Side-chain changes in a minibinder for ribosomal protein uS5

The target was uS5 from Roseiflexus sp., a protein of the small ribosomal subunit. Its binding site spanned strands, helices and loops, with nonpolar side chains lying among charged ones. Every structure and binding outcome described here came from computation, and none from measurement.

The target sequence was: MIKRRINADELELEERVVQINRVSKVVKGGRRFSFSTVVVVGDGKGHVGIGMGKAAEVPEAIRKGVEAAKKNLIRVPLSGTTIPHEVQMEFAASKVRLLPAAPGTGVIAGRGVRPVLEMAGIKDVLSKRYGSNNPINVVKATFKALSALTSLEEQARMRGMTPRELNLRRMRREPAPQEA

The starting binder, 94 residues long, was: PSEKDREIKEKAKKLADELARLVEEGASPEEISDKAYRFIKRTKIGESKELSDIFIQLVKIDNAPDFAPMGASPEKFKEIFRQGVKELKELLSQ

In silico complex, binder last:
């Protein structure tokens, strides 16, 4: 199966800088400064990407981060205003767990998680972060978690069911042992 | 400095005063951070080399709710934002 690359030029992407670090380098002739950025892009309609940039000037570091993020766009399957199922992913020592939430809940998120979820267009979600609070790793863990989401249609196809059949099994699973 | 940079800096001074008032009025962390984000987006301050330090501080304010401990008290958020706005004002007075 060949994965299609999402064409950023066809989307109305917004950009959000999550973090900027000023770093020094030791080079021939002394010390130089540069900036590194962590950038999230998204259309608020299910497309989101993250990227990092590094340059001698802040505006150039941002531009590089945006370009990197555009090359790493994913399609997040949404279930109304929320995500279709619970997911938990790790990156390095950071772990992020995302849970569907009812309309009106809002984005319940912390450290480095919220900007990724909001830019993807998620309106209602619960999240929990574990382990390291390193911002870069938290952002990457969140993005990885969103990448692991599957739609009801795709879940049903993988199980050899219709979406209706899968949805009915999930609703009945919530009670004690099946009675009907 | 360019005329555009001077204009953005003057708008940032007004923003800093507004943020300070919101902090003391007990506005939610989301409202305060969102105003910083909307300012960045509206003015495109991140495109200015001369205003980079101000932009960096605005990014910190925008993301402060995301980097505070989960379940931080209203008093803790108020302290975080007071410090963030104080630093912003110091940069703007240079």

In the starting model, the binder's third helix laid F55, I56 and V59 against a nonpolar patch made of target V17, I20, F35, V58 and I62. The binder's second helix approached target E14 and R16, and a loop after the third helix reached target R111 and R114. Each mutant was made from the working design, the best so far, and compared with it.

The binder bearing I56→E was predicted to engage the target far less tightly than the starting design did. In the third helix, I56 had rested against target I20 and F35, whereas the mutant yielded no reliable bound arrangement. A carboxylate is costly to remove from water, and these nonpolar neighbors probably offered nothing in return.

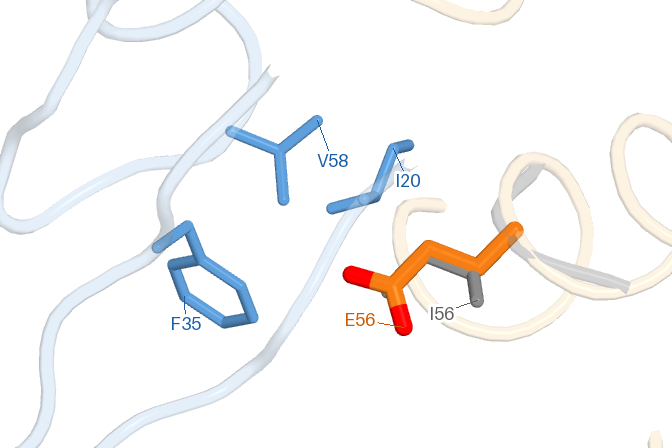
I56→E is shown near target I20, F35 and V58, with the mutant laid onto the earlier pose, the old side chain gray, the new one orange and target residues blue. The close-ups each come from a single predicted structure, whose polar contacts are dashed; some don't hold up in repeat predictions, and the text doesn't count them.

Owing to K41→N, the modelled complex weakened greatly. K41, in the binder's second helix, had formed a salt bridge with target E14, and without it the binder could not be placed with confidence. Asparagine is shorter than lysine and uncharged, so the result suggested a need for positive charge within reach of E14.

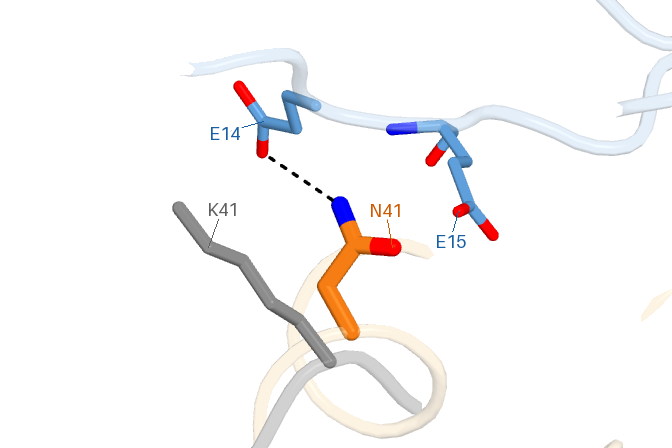
K41→N is shown beside target E14 and E15.

The pair S48→R + F67→P was favorable for predicted binding. Binder loop position 48 only grazed target P59, whether it held serine or arginine. In the loop after the third helix, F67 had lain against target G112 and P135, while proline kept no consistent contact. The contacts therefore did not explain the gain. Proline may have restrained the loop, but neither change was tested alone, and both entered the working design.

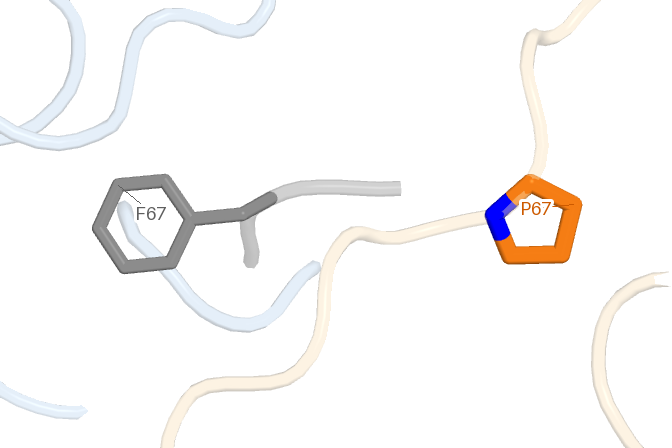
F67→P is shown with the old binder laid onto the new pose and no target residue close enough to be drawn.

With I56→L, the computed hold of the binder on the target loosened. Isoleucine had touched target I20, F35 and V58 in the working design, and leucine kept only the first two. Binder N63 also shifted its hydrogen bond from the backbone of target V18 to that of V17. The two isomers branch at different carbons, so shape appeared to matter here as well as nonpolar character. I56 was retained.

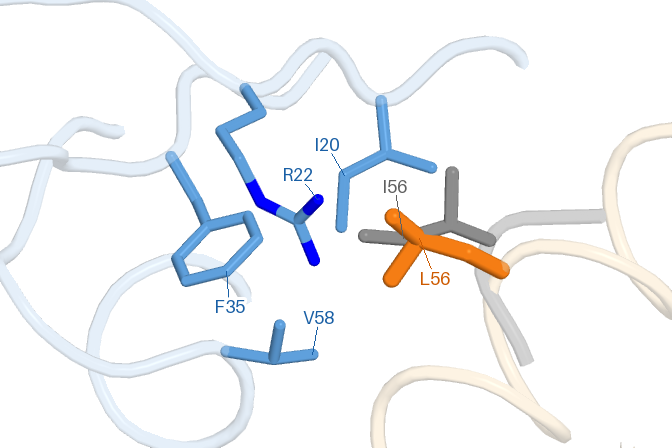
I56→L is shown among target I20, R22, F35 and V58.

The mutant carrying A64→E was expected to bind less tightly than the working design. The backbone of this binder loop residue had made a hydrogen bond to target R111, but glutamate merely brushed that arginine. Opposite charges did not produce a salt bridge, and a disturbance of the loop may have cost the existing bond. Alanine stayed.

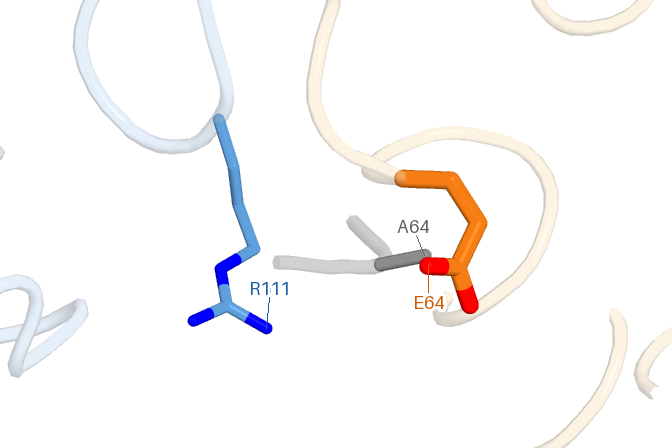
A64→E is shown next to target R111.

As a result of D62→E, the predicted complex strengthened. Both acids, at this position in the binder's third helix, formed a salt bridge with target R16. Glutamate is longer by one methylene group, which plausibly let it meet the arginine with less strain. E62 was carried forward.

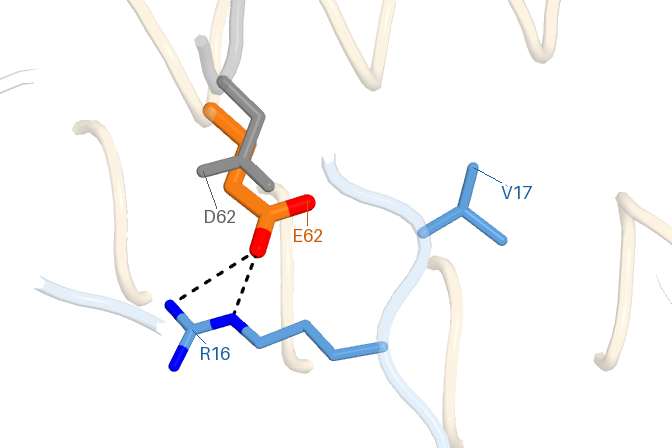
D62→E is shown with target R16 and V17.

F55→Y was roughly neutral for computed binding. Binder F55 had nestled among target V17, I20, V58 and I62, and tyrosine preserved all of these contacts except that with V17. The patch seemed able to accommodate a hydroxyl on the ring without profiting from it, and phenylalanine remained.

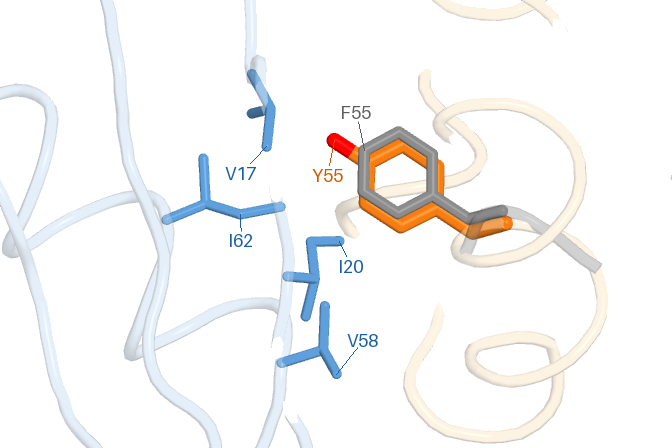
F55→Y is shown against target V17, I20, V58 and I62.

With E30→D + F55→W, the binder's predicted grip slackened sharply. E30, in its second helix, had formed a salt bridge with target R114, and F55 had occupied the nonpolar patch. The double mutant had no dependable pose. Aspartate might have fallen short of the arginine, or the larger indole ring might have crowded the patch, but the two effects could not be separated. Neither change was kept.

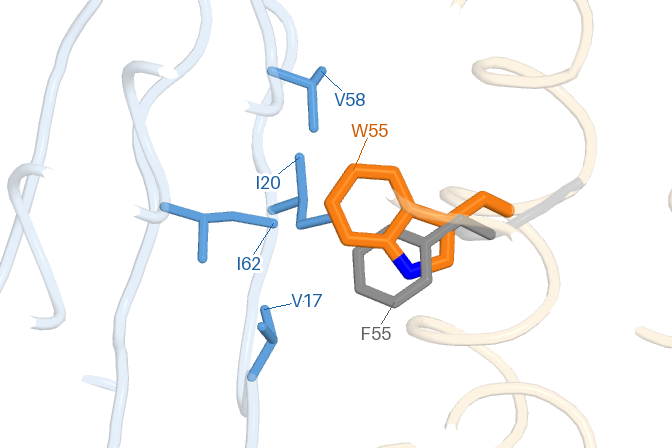
F55→W is shown with target V17, I20, V58 and I62.

The binder bearing D66→H + P67→D engaged the target less tightly in the prediction than the working design did. In the binder's loop, D66 had lightly touched target A109, G110 and R129, and P67 had lacked a stable partner. H66 now leaned on target R111 and R114, while D67 skimmed R111. These added contacts did not account for the decline. Loss of proline's rigidity was one possible cause, though the pair left this unresolved, and both changes were dropped.

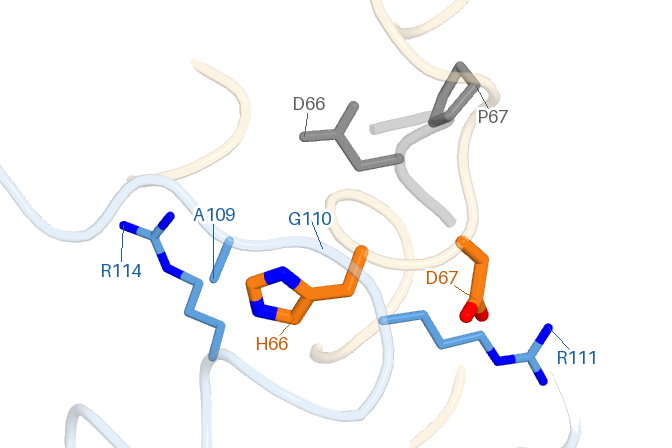
D66→H + P67→D is shown near target A109, G110, R111 and R114, with the old binder laid onto the new pose.

Owing to Y37→R, the modelled complex grew stronger. Tyrosine, in the binder's second helix, had lain against target R16. Arginine maintained that contact and added a salt bridge to target E14, the partner of binder K41. The new bridge apparently outweighed any repulsion from R16, whose charge may have been partly offset by binder E62. R37 joined the working design.

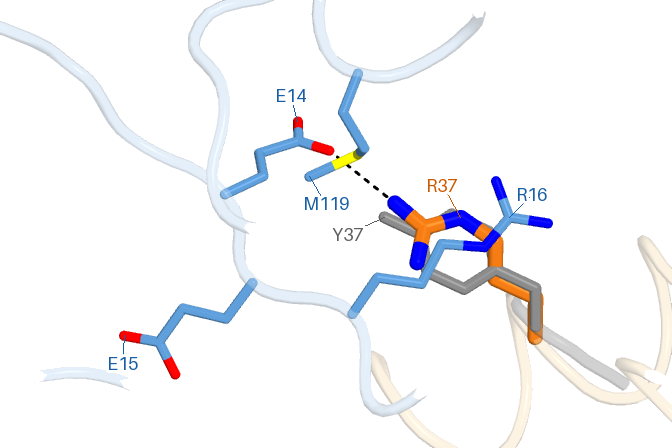
Y37→R is shown among target E14, E15, R16 and M119.

K49→Y made little difference to predicted binding. This binder loop lysine had formed a salt bridge with target E57 and rested on P59. Tyrosine lay against target E57, P59 and E60 and made a hydrogen bond to target R63. The broader contact seemed only to compensate for the lost ion pair, so K49 was kept.

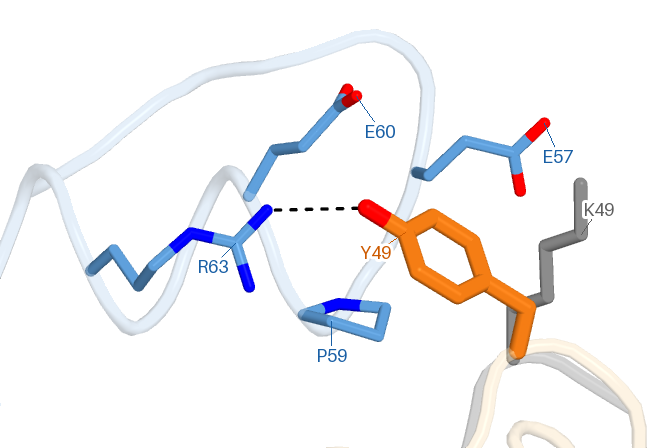
K49→Y is shown beside target E57, P59, E60 and R63.

With I56→Y, the modelled hold on the target became much looser. Binder I56 had contacted both target I20 and F35, but tyrosine reached only I20. Its large, flat ring probably fitted poorly where a compact branched chain had sat. Together with the glutamate and leucine mutants, this pointed to a position sensitive to both polarity and shape, and isoleucine stayed.

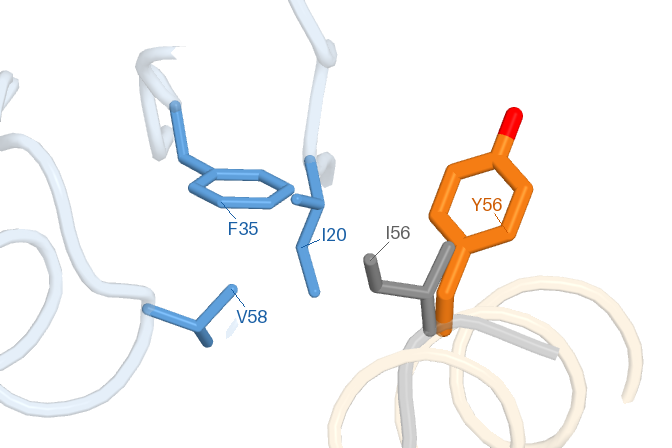
I56→Y is shown near target I20, F35 and V58.

The mutant with E47→G was predicted to bind about as tightly as the working design. This binder loop position had only glancing contact with target P59 before and after the change. The glutamate side chain thus seemed to contribute little, but removing it brought no advantage, and it was left in place.

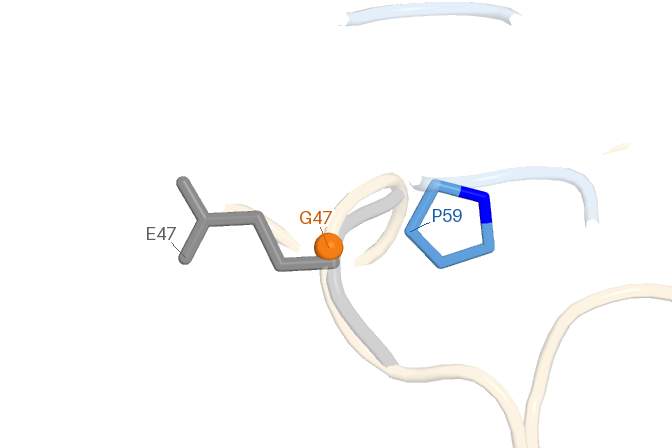
E47→G is shown next to target P59.

After A64→R, the computed complex remained about as stable as before. Binder A64 by then only brushed target R111. Arginine lay against target R114, bringing like charges together, and elsewhere binder D53 lost its salt bridge to target R22. The added packing may have balanced these costs. Since neither charged replacement had helped at position 64, alanine was retained.

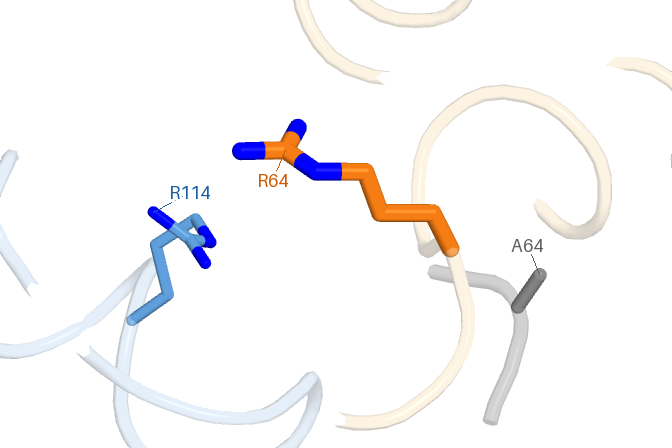
A64→R is shown beside target R114.

D53→E was essentially neutral for predicted binding. Either acid, at this position in the binder's third helix, formed a salt bridge with target R22. Unlike at binder position 62, the extra length gave no benefit, presumably because aspartate already reached its partner comfortably. D53 stayed.

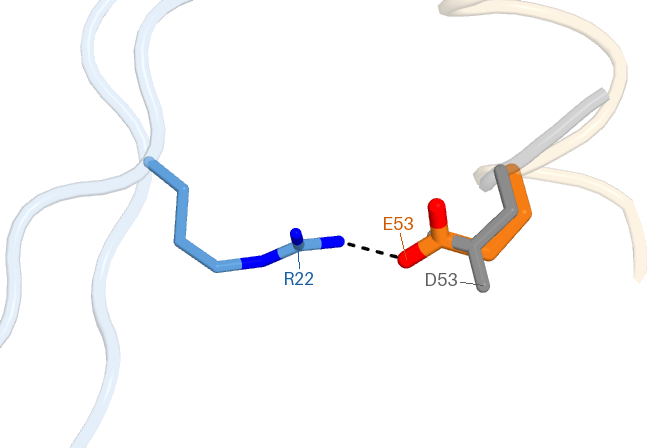
D53→E is shown with target R22.

The best design overall carried Y37→R + S48→R + D62→E + F67→P. It was predicted to bind far better than the starting design, and its interface was modelled with confidence.

Its sequence was: PSEKDREIKEKAKKLADELARLVEEGASPEEISDKARRFIKRTKIGERKELSDIFIQLVKIENAPDPAPMGASPEKFKEIFRQGVKELKELLSQ

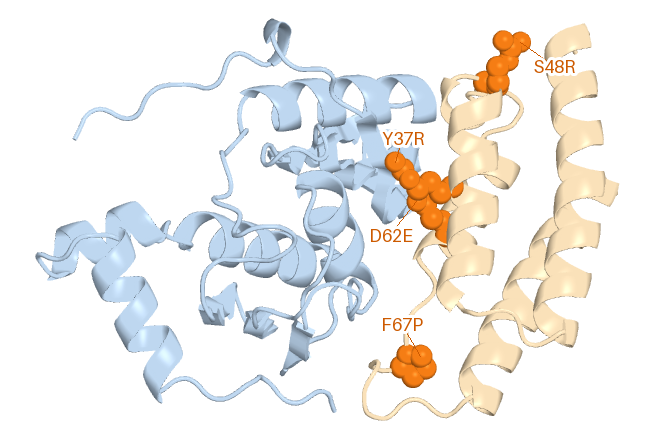
The whole final complex is shown with the target pale blue, the binder pale orange and the side chains that differ from the start as orange spheres.

Taken together, the predictions favored a binder with a closely fitted nonpolar center. Isoleucine at binder position 56 suited target I20 and F35, and phenylalanine at 55, with tyrosine as a tolerated substitute, suited target V17, I20, V58 and I62. Binder S52 and V59 extended this packing, and N63 made a hydrogen bond to the backbone of target V18, although these three were never varied.

Around that center, the predictions favored complementary charges with sufficient reach: binder R37 and K41 for target E14, and glutamate at binder position 62 for target R16. Binder E30 paired with target R114, though its contribution was never isolated. Binder position 53 accepted either acid, 49 accepted lysine or tyrosine, and 47 tolerated glycine. Binder R48 and P67 were supported only as a pair. The changes to avoid, according to the models, were glutamate, tyrosine or even leucine at binder position 56, loss of the long positive side chain at 41, glutamate at 64, and the combinations E30→D + F55→W and D66→H + P67→D.